Side-chain substitutions in a minibinder against a gamma carbonic anhydrase family protein

The target was a gamma carbonic anhydrase family protein, or possibly one domain of it.

Target sequence: MRPTDTSVYLRELALRTLEGDLASLIPAGEMRGGILCGPDAAVEAGVRVVGNVAIGARSRTSTGCVLGPGAVIGEDCVLEANSHVIHSIVLDGCTVAEGERLLGVIRLPSGETI

The site spanned the target's N-terminal segment, helices and a group of strands and loops, mixing nonpolar and charged side chains. An 86-residue minibinder met it mainly through its own strands.

Starting binder: GRIIIDLNDPDLPDVVIDFDEPKDPNATYEFDIPRIKKGDKEYLPVLLEMRYVEDGKKKGTSRFMVFDLTNNEVLFDKEKEYELPQ

Modelled complex:
Amino acid sequence: MRPTDTSVYLRELALRTLEGDLASLIPAGEMRGGILCGPDAAVEAGVRVVGNVAIGARSRTSTGCVLGPGAVIGEDCVLEANSHVIHSIVLDGCTVAEGERLLGVIRLPSGETI
Amino acid sequence: GRIIIDLNDPDLPDVVIDFDEPKDPNATYEFDIPRIKKGDKEYLPVLLEMRYVEDGKKKGTSRFMVFDLTNNEVLFDKEKEYELPQ
């Protein structure tokens, strides 16, 4: 096994999630406006969505967020205003701070990115 | 069941993942195991998908784990069971 660039891994994983192969990240999701949304996910007006995006149950996104392409947000996440999630996985229970940019990473609930 | 991931690196122990196998003899398994190098640290995210039939319903279990290979720690380990479209 060879090390892989995180952005390549995350793009592939995001595509598989949206195709239903990785339903564990967004179980019981429904498509709403081009986004695979879990129950009670809240996408505010003014959020930009590009390409494939999935948002888990009870997660909230705020005005000015930019999501995608290849953004997979887990359950119970909070994406604060103007945050960016691109080619990234935000695991369950994470907060993405106002103006924070996640590009090609996996965000852990500890606040660490890898 | 048990998955052993041979890292083929004398400085890193093998990663062993124990999991509960479904009763369905026709259960299928899928997993992705990419190594991620970031600075002086290496990580191993693991996604394990199991699909099976239980009580006449198609179901799956998905488990996502993140290992810190450099510090020999488990940073994330969460499992969800779900129903599949019939």
């Amino acid at each position: 096994m060879r090390p892989t660039d995180t952005s390549v891994y995350l793009r592939e994983l995001a595509l598989r999630t949206l195709e239903g192969d990785l339903a564990s990240l967004i179980p019981a999701g429904e498509m709403r406006g081009g986004i695979l949304c879990g129950p009670d996910a809240a996408v505010e007006a003014g959020v930009r969505v590009v390409g494939n995006v999935a948002i888990g149950a009870r997660s909230r996104t705020s005005t000015g967020c930019v999501l995608g392409p290849g953004a997979v947000i887990g359950e119970d996440c909070v994406l604060e205003a103007n945050s960016h999630v691109i080619h990234s996985i935000v695991l369950d229970g994470c907060t993405v701070a106002e103006g924070e940019r996640l590009l090609g990473v996996i965000r852990l609930p500890s606040g660490e990115t890898i | 069941g048990r998955i052993i991931i041979d890292l083929n690196d004398p400085d890193l122990p093998d990663v062993v993942i124990d999991f509960d196998e479904p009763k369905d003899p026709n259960a299928t398994y899928e997993f992705d195991i990419p190594r991620i190098k970031k600075g002086d640290k290496e990580y191993l995210p693991v996604l394990l998908e199991m699909r099976y039939v239980e009580d006449g319903k198609k179901k799956g279990t998905s488990r996502f784990m993140v290992f810190d290979l450099t510090n020999n720690e488990v940073l994330f380990d969460k499992e969800k069971e779900y129903e599949l479209p019939q």

All structures and binding outcomes here were computed, not measured. Each trial modified the best design so far and was judged against it, and substitutions were carried forward only where stated.

1. The substitution L47M was predicted to match the starting design. Binder Leu47, on a strand, had rested against target Leu13 and Leu22. Methionine kept only Leu13, while binder Ser62 gained a hydrogen bond to the backbone of target Ser24. The position seemed to tolerate another nonpolar side chain of similar size.

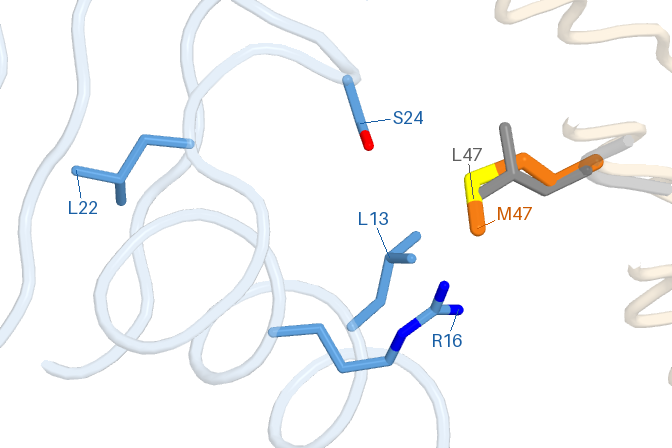
L47M is shown near target Leu13 and Leu22, with the old side chain gray, the new one orange and target residues blue. Throughout, dashed lines are the polar contacts of just the one model drawn; a bond that most other predictions lack is treated as absent in the text.

2. For K38N with F64V, predicted binding was sharply down. Binder Lys38 had hydrogen-bonded to target Thr113 and leaned on Ile114, and binder Phe64 had covered target Leu91. Both replacements were shorter, but no reliable complex emerged to show which mattered.

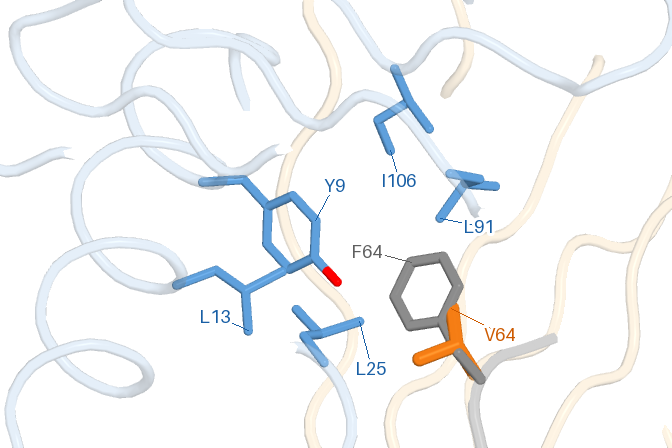
F64V is laid onto the earlier pose near target Leu91 and Ile106.

3. Introduced alone, K38W was a large setback for predicted binding. Again the binder found no dependable placement. A rigid indole probably could not substitute for the slender, flexible lysine beside target Thr113 and Ile114.

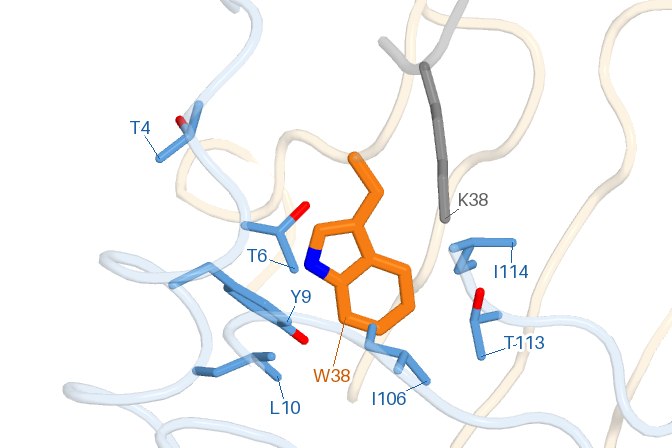
K38W is laid onto the earlier pose near target Thr113 and Ile114.

4. The next substitution was Y43M, and the computed outcome was a steep decline. Binder Tyr43 had offered its hydroxyl to target Glu112 and its ring to Ile114. Methionine has neither feature, and without a credible pose their roles could not be separated.

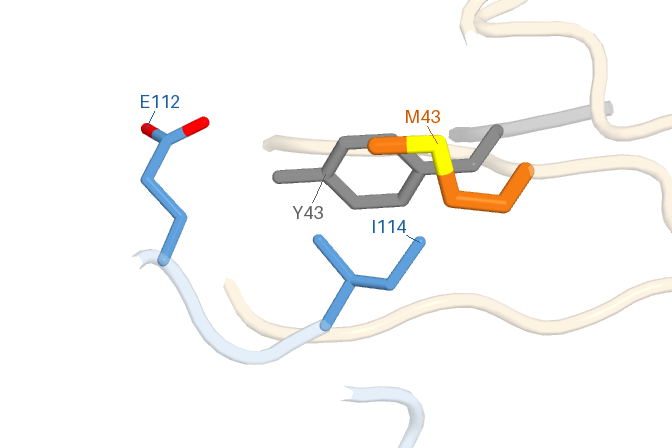
Y43M is shown with target Glu112 and Ile114.

5. F76Y with Y82F made a tighter binder in the prediction, and both were carried forward. Binder Tyr76 kept the ring contacts with target Leu91 and Pro109 and added a hydrogen bond to the backbone of Asp92. Binder residue 82 moved from target Ala23 to Ser24, and binder Arg35 and Glu49 also gained hydrogen bonds. The added hydroxyl was a plausible contributor, though it was never tested alone.

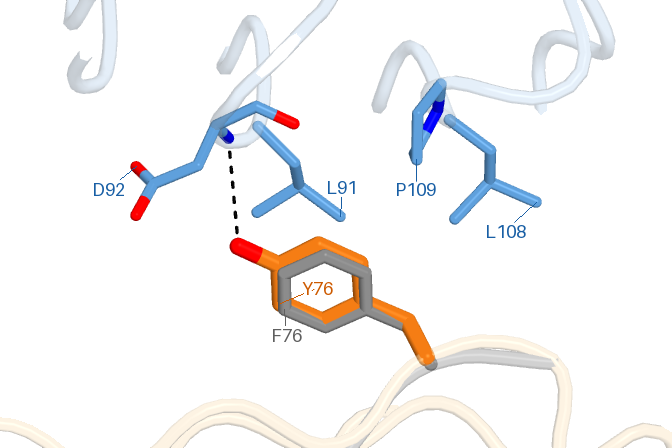
F76Y is shown with target Leu91, Asp92 and Pro109.

6. In the F64E and V66Y variant, predicted binding was preserved. Binder Glu64 largely surrendered the contact with target Leu91. Binder Tyr66 left the valine's partner, target Leu108, to reach Leu91, Ile106 and Ile114 and hydrogen-bond to Tyr9. One ring may have compensated for the other. Binder Lys38 lost a hydrogen bond to target Thr113 without evident net cost.

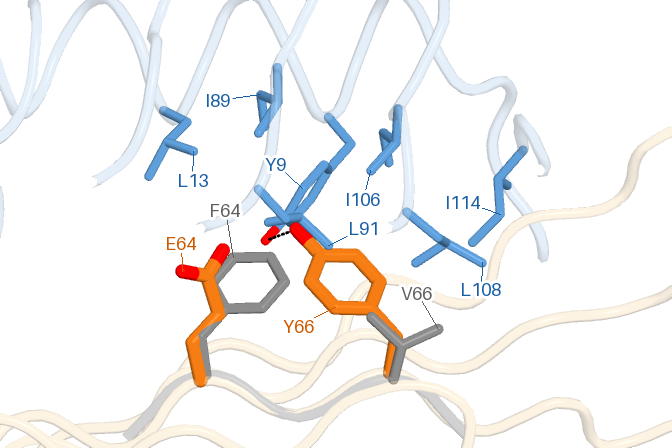
V66Y and F64E are shown with target Tyr9, Leu91, Ile106 and Ile114.

7. P45D was predicted to underperform the best design so far. Binder Pro45 had nestled against target Tyr9 and Ile106, which aspartate only grazed. A carboxylate is costly to strip of water, and this nonpolar patch probably offered little in return.

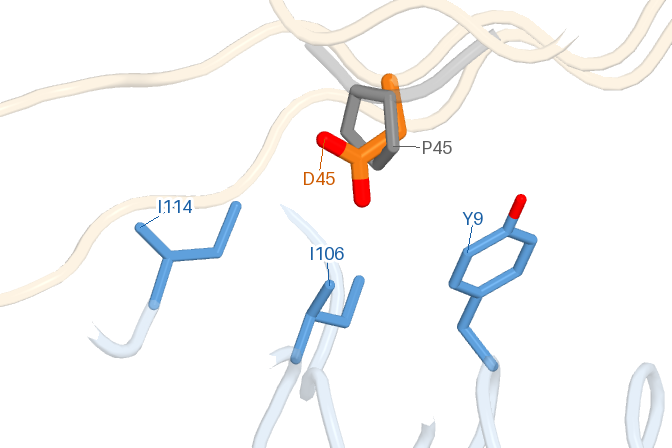
P45D is shown with target Tyr9, Ile106 and Ile114.

8. With I33V and Y43F, computed binding was flat. Binder Phe43 lost the hydrogen bond to target Glu112 but stayed on Ile114, while the shorter Val33 let go of target Met1. Binder Glu49 gained a salt bridge to target Arg16. Set beside Y43M, this suggested that the ring mattered more than the hydroxyl.

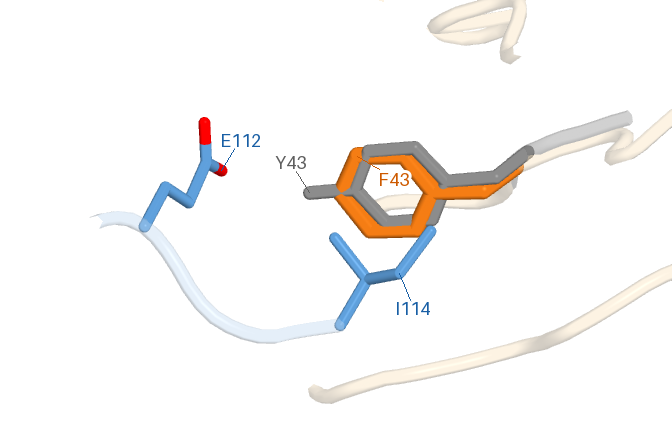
Y43F is shown with target Glu112 and Ile114.

9. Together, I33V and L47I were neutral for predicted binding. This time binder Val33 retained target Met1, and Ile47 touched target Leu13 as well as Leu22. Both positions appeared to accept modest changes in nonpolar shape.

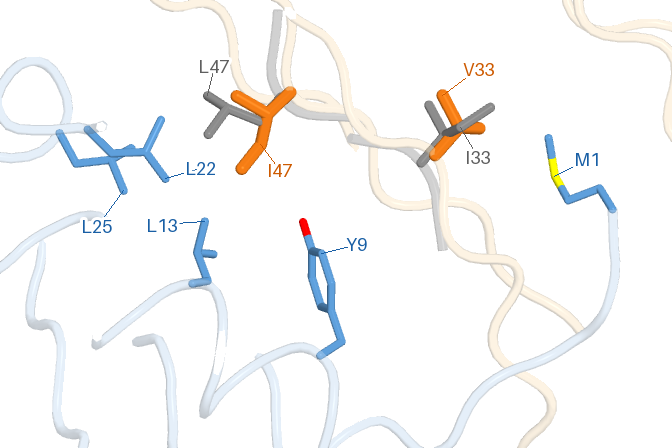
L47I and I33V are shown with target Met1, Leu13 and Leu22.

10. R51Y was combined with V66Y, and predicted binding fell steeply. Binder Arg51 had hydrogen-bonded to the backbone of target Asp21, and Val66 had touched target Leu108. The variant yielded no trustworthy pose. Losing the arginine may have hurt, but Tyr66 had previously been tolerated only alongside F64E, so crowding against binder Phe64 was also possible.

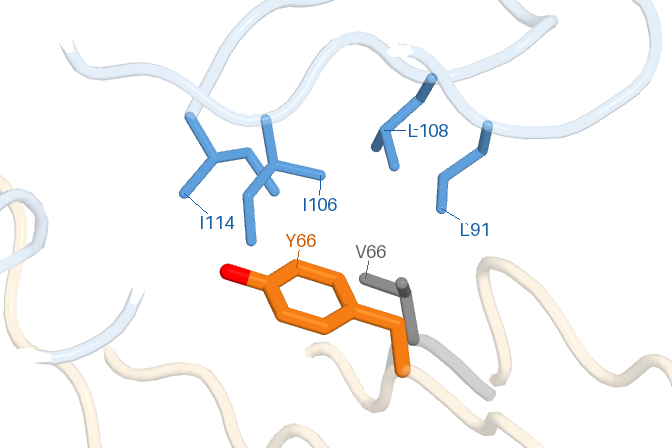
V66Y is shown with target Leu91, Ile106, Leu108 and Ile114.

11. P34E made the binder tighter by prediction and was carried forward. Binder Pro34 had touched target Tyr9. Glutamate kept that contact and added Thr4, while binder Ile36 also reached target Tyr9. No new salt bridge appeared, so the benefit may have come from longer reach, or from freeing the strand of proline's backbone constraint.

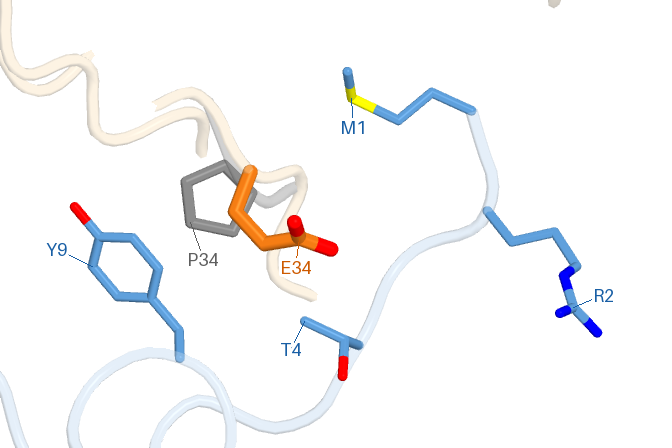
P34E is shown with target Thr4 and Tyr9.

12. In the P45K and K78R variant, predicted binding was greatly diminished. Binder Lys45 kept target Ile106 but lost Tyr9, and Arg78, like the lysine before it, hardly reached target Asp92. The binder shifted, breaking the salt bridge between its Asp32 and target Arg16. Taken with P45D, this suggested that charge of either sign suited position 45 poorly, although K78R could not be excluded.

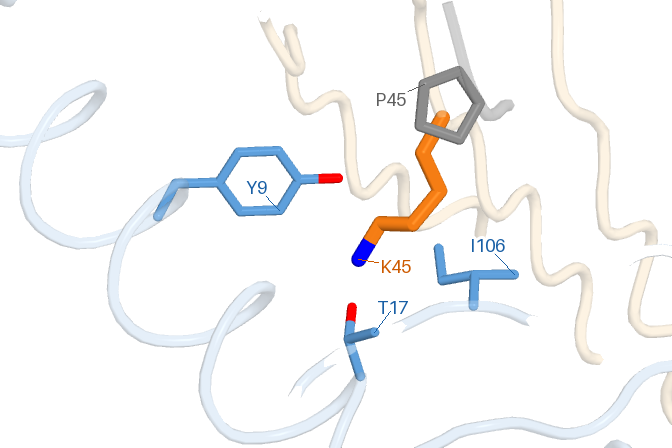
P45K is shown with target Tyr9 and Ile106.

13. E30I with K80Y fell short of the best design so far in predicted binding. Binder Ile30 gave up a salt bridge to target Arg16. Binder Tyr80 replaced salt bridges to target Glu75 and Asp92 with a hydrogen bond to Asp92. The pose moved, bringing binder Glu34 near the like-charged target Asp5. Lost charge pairing was a likely cause, but neither substitution was isolated.

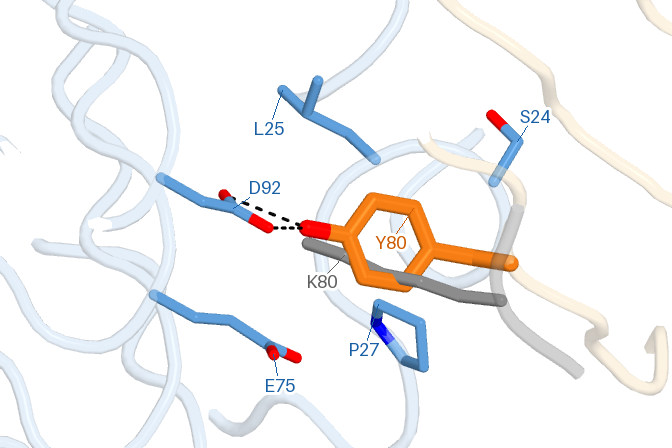
K80Y is shown with target Pro27, Glu75 and Asp92.

14. For I33F with S62N, predicted binding was up, and both were carried forward. Binder Phe33 presented a broader surface to target Met1 than isoleucine had. Binder Asn62 turned a simple contact with target Ser24 into a hydrogen bond to its backbone. Either could have helped. Binder Glu30 exchanged its salt bridge with target Arg16 for contact with Leu18, so that bridge appeared dispensable.

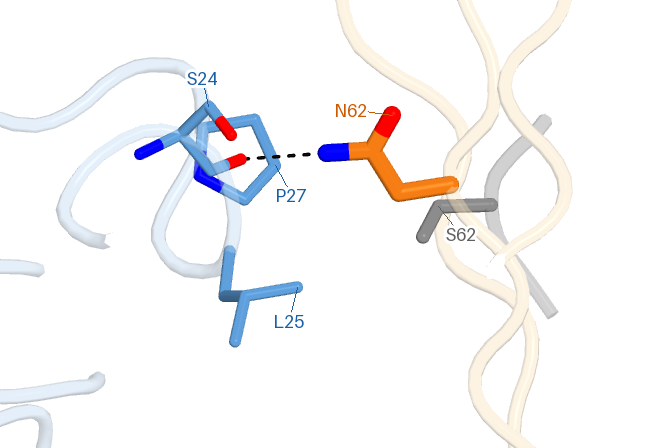
S62N is shown with target Ser24, Leu25 and Pro27.

15. The pair R35V and V66P was a major setback for computed binding. In a binder loop, Val35 kept the arginine's contacts with target Met1, Pro3 and Thr4 but lost its hydrogen bond to the Met1 backbone. Binder Pro66 only brushed target Leu108. Proline lacks the amide hydrogen used in strand pairing, so it may also have disturbed the binder's sheet.

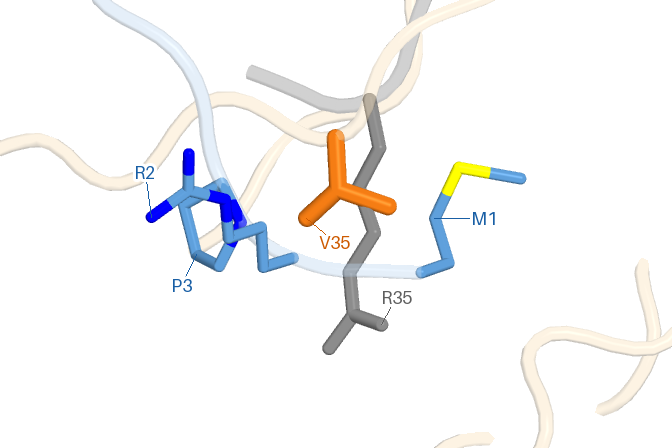
R35V is shown with target Met1, Arg2 and Pro3.

16. Y43M was next paired with E49D, and the predicted outcome was a large decline. Binder Met43 touched target Ile114 but lost Glu112. The shorter binder Asp49 left target Leu18 and hydrogen-bonded to Ser24, while binder Glu30 came near the like-charged target Asp21. The result agreed with a need for a ring at 43 and left the effect of E49D unresolved.

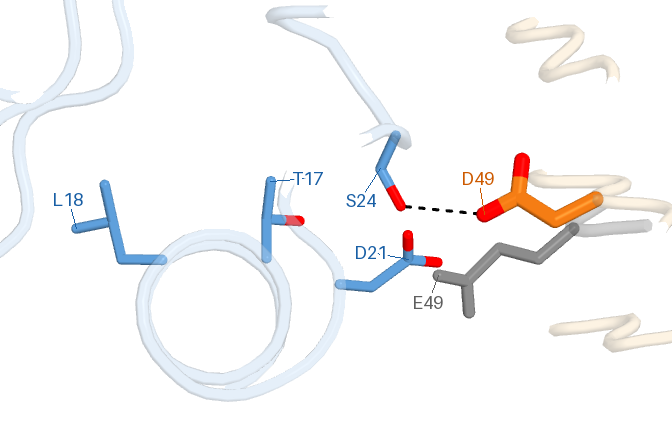
E49D is shown with target Leu18, Asp21 and Ser24.

17. L7Y with Y76H gave a much looser binder in the model. Binder loop residue 7 lost its backbone hydrogen bond with target Met1. Binder His76 kept target Leu91 and gained Leu25, but abandoned Asp92 and Pro109. The pose shifted, and with contacts lost at two separate parts of the site, either substitution could have been responsible.

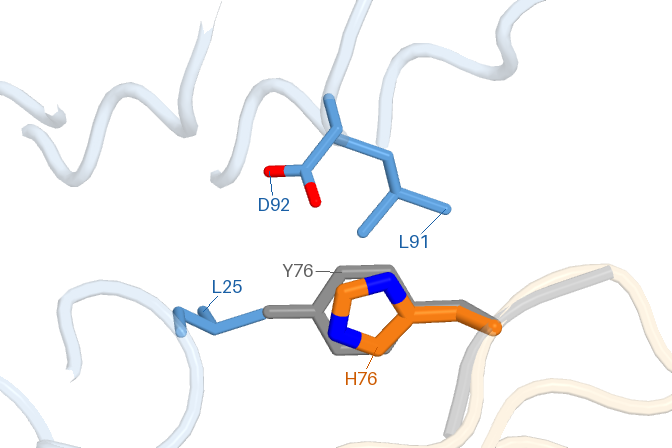
Y76H is shown with target Leu25, Leu91 and Asp92, with the old binder laid onto the new pose.

18. In the N8Q and K80R variant, predicted binding was diminished. Binder Gln8 lost the asparagine's marginal contact with target Met1. Binder Arg80 kept the salt bridge to target Asp92 but not the one to Glu75, and the binder moved. Lysine may have fitted the acidic pair better, although N8Q could also have contributed.

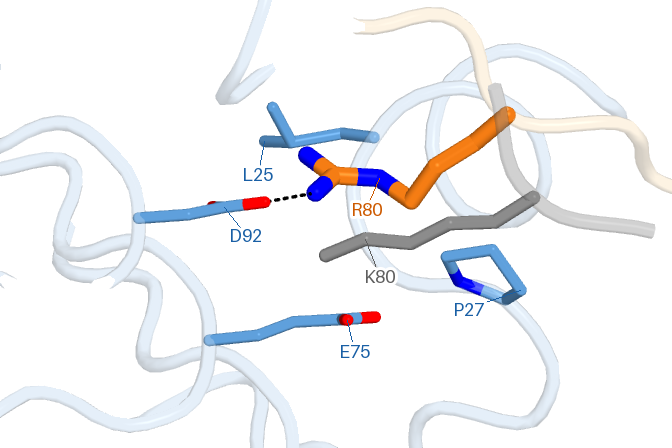
K80R is shown with target Pro27, Glu75 and Asp92.

19. I36Y with F82L was predicted to underperform the best design so far by a wide margin. Binder Ile36 had fitted against target Thr4, Asp5, Thr6 and Tyr9. Tyrosine kept only Thr6 and reached toward Ile106 and Ile114, perhaps being too large for the original niche. Binder residue 82 traded target Pro27 for Ala23, so the cause remained uncertain.

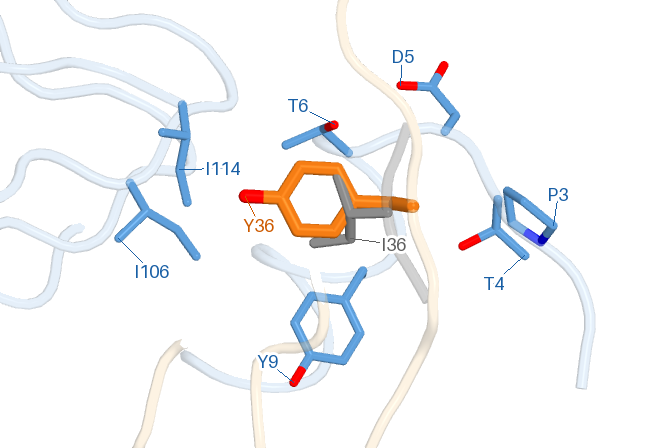
I36Y is shown with target Thr4, Thr6, Tyr9, Ile106 and Ile114.

The best design overall came from trial 14 and carried I33F, P34E, S62N, F76Y and Y82F. It was predicted to bind far better than the start, with a confidently modelled interface.

Final binder: GRIIIDLNDPDLPDVVIDFDEPKDPNATYEFDFERIKKGDKEYLPVLLEMRYVEDGKKKGTNRFMVFDLTNNEVLYDKEKEFELPQ

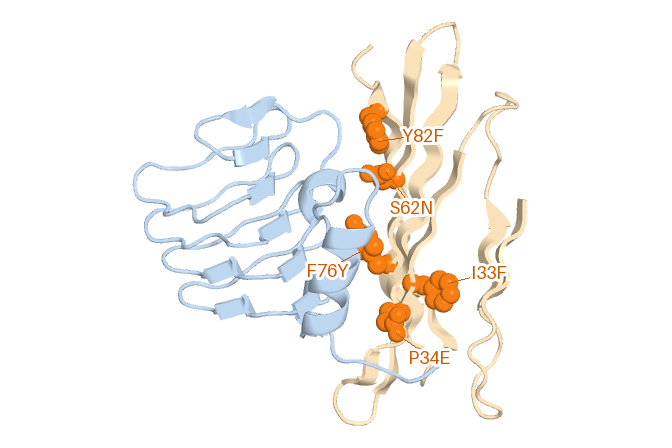
The final complex is shown with the target pale blue, the binder pale orange and side chains differing from the start as orange spheres.

The predictions favored a binder that followed the target's N-terminal segment, with Phe33 on target Met1, Glu34 against Thr4 and Tyr9, and a compact Ile36 alongside. Binder residues 35 and 37 paired their backbones with target Thr4. Across the nonpolar surface, the models favored proline at 45 against target Tyr9 and Ile106, a medium nonpolar side chain at 47 against Leu13, an aromatic ring at 43 over Ile114, and lysine at 38 beside it. Target Leu91 was covered by a ring from binder position 64 or 66.

Among polar contacts, the favored design placed Asn62 and Tyr76 at the backbones of target Ser24 and Asp92, Asp32 opposite Arg16, and Lys80 between Glu75 and Asp92, though none was tested alone. The predictions argued most directly against tryptophan at 38, methionine at 43 and aspartate at 45. On the weaker evidence of paired substitutions, they also discouraged lysine at 45, proline at 66, a bulky ring at 36 and replacement of Lys80.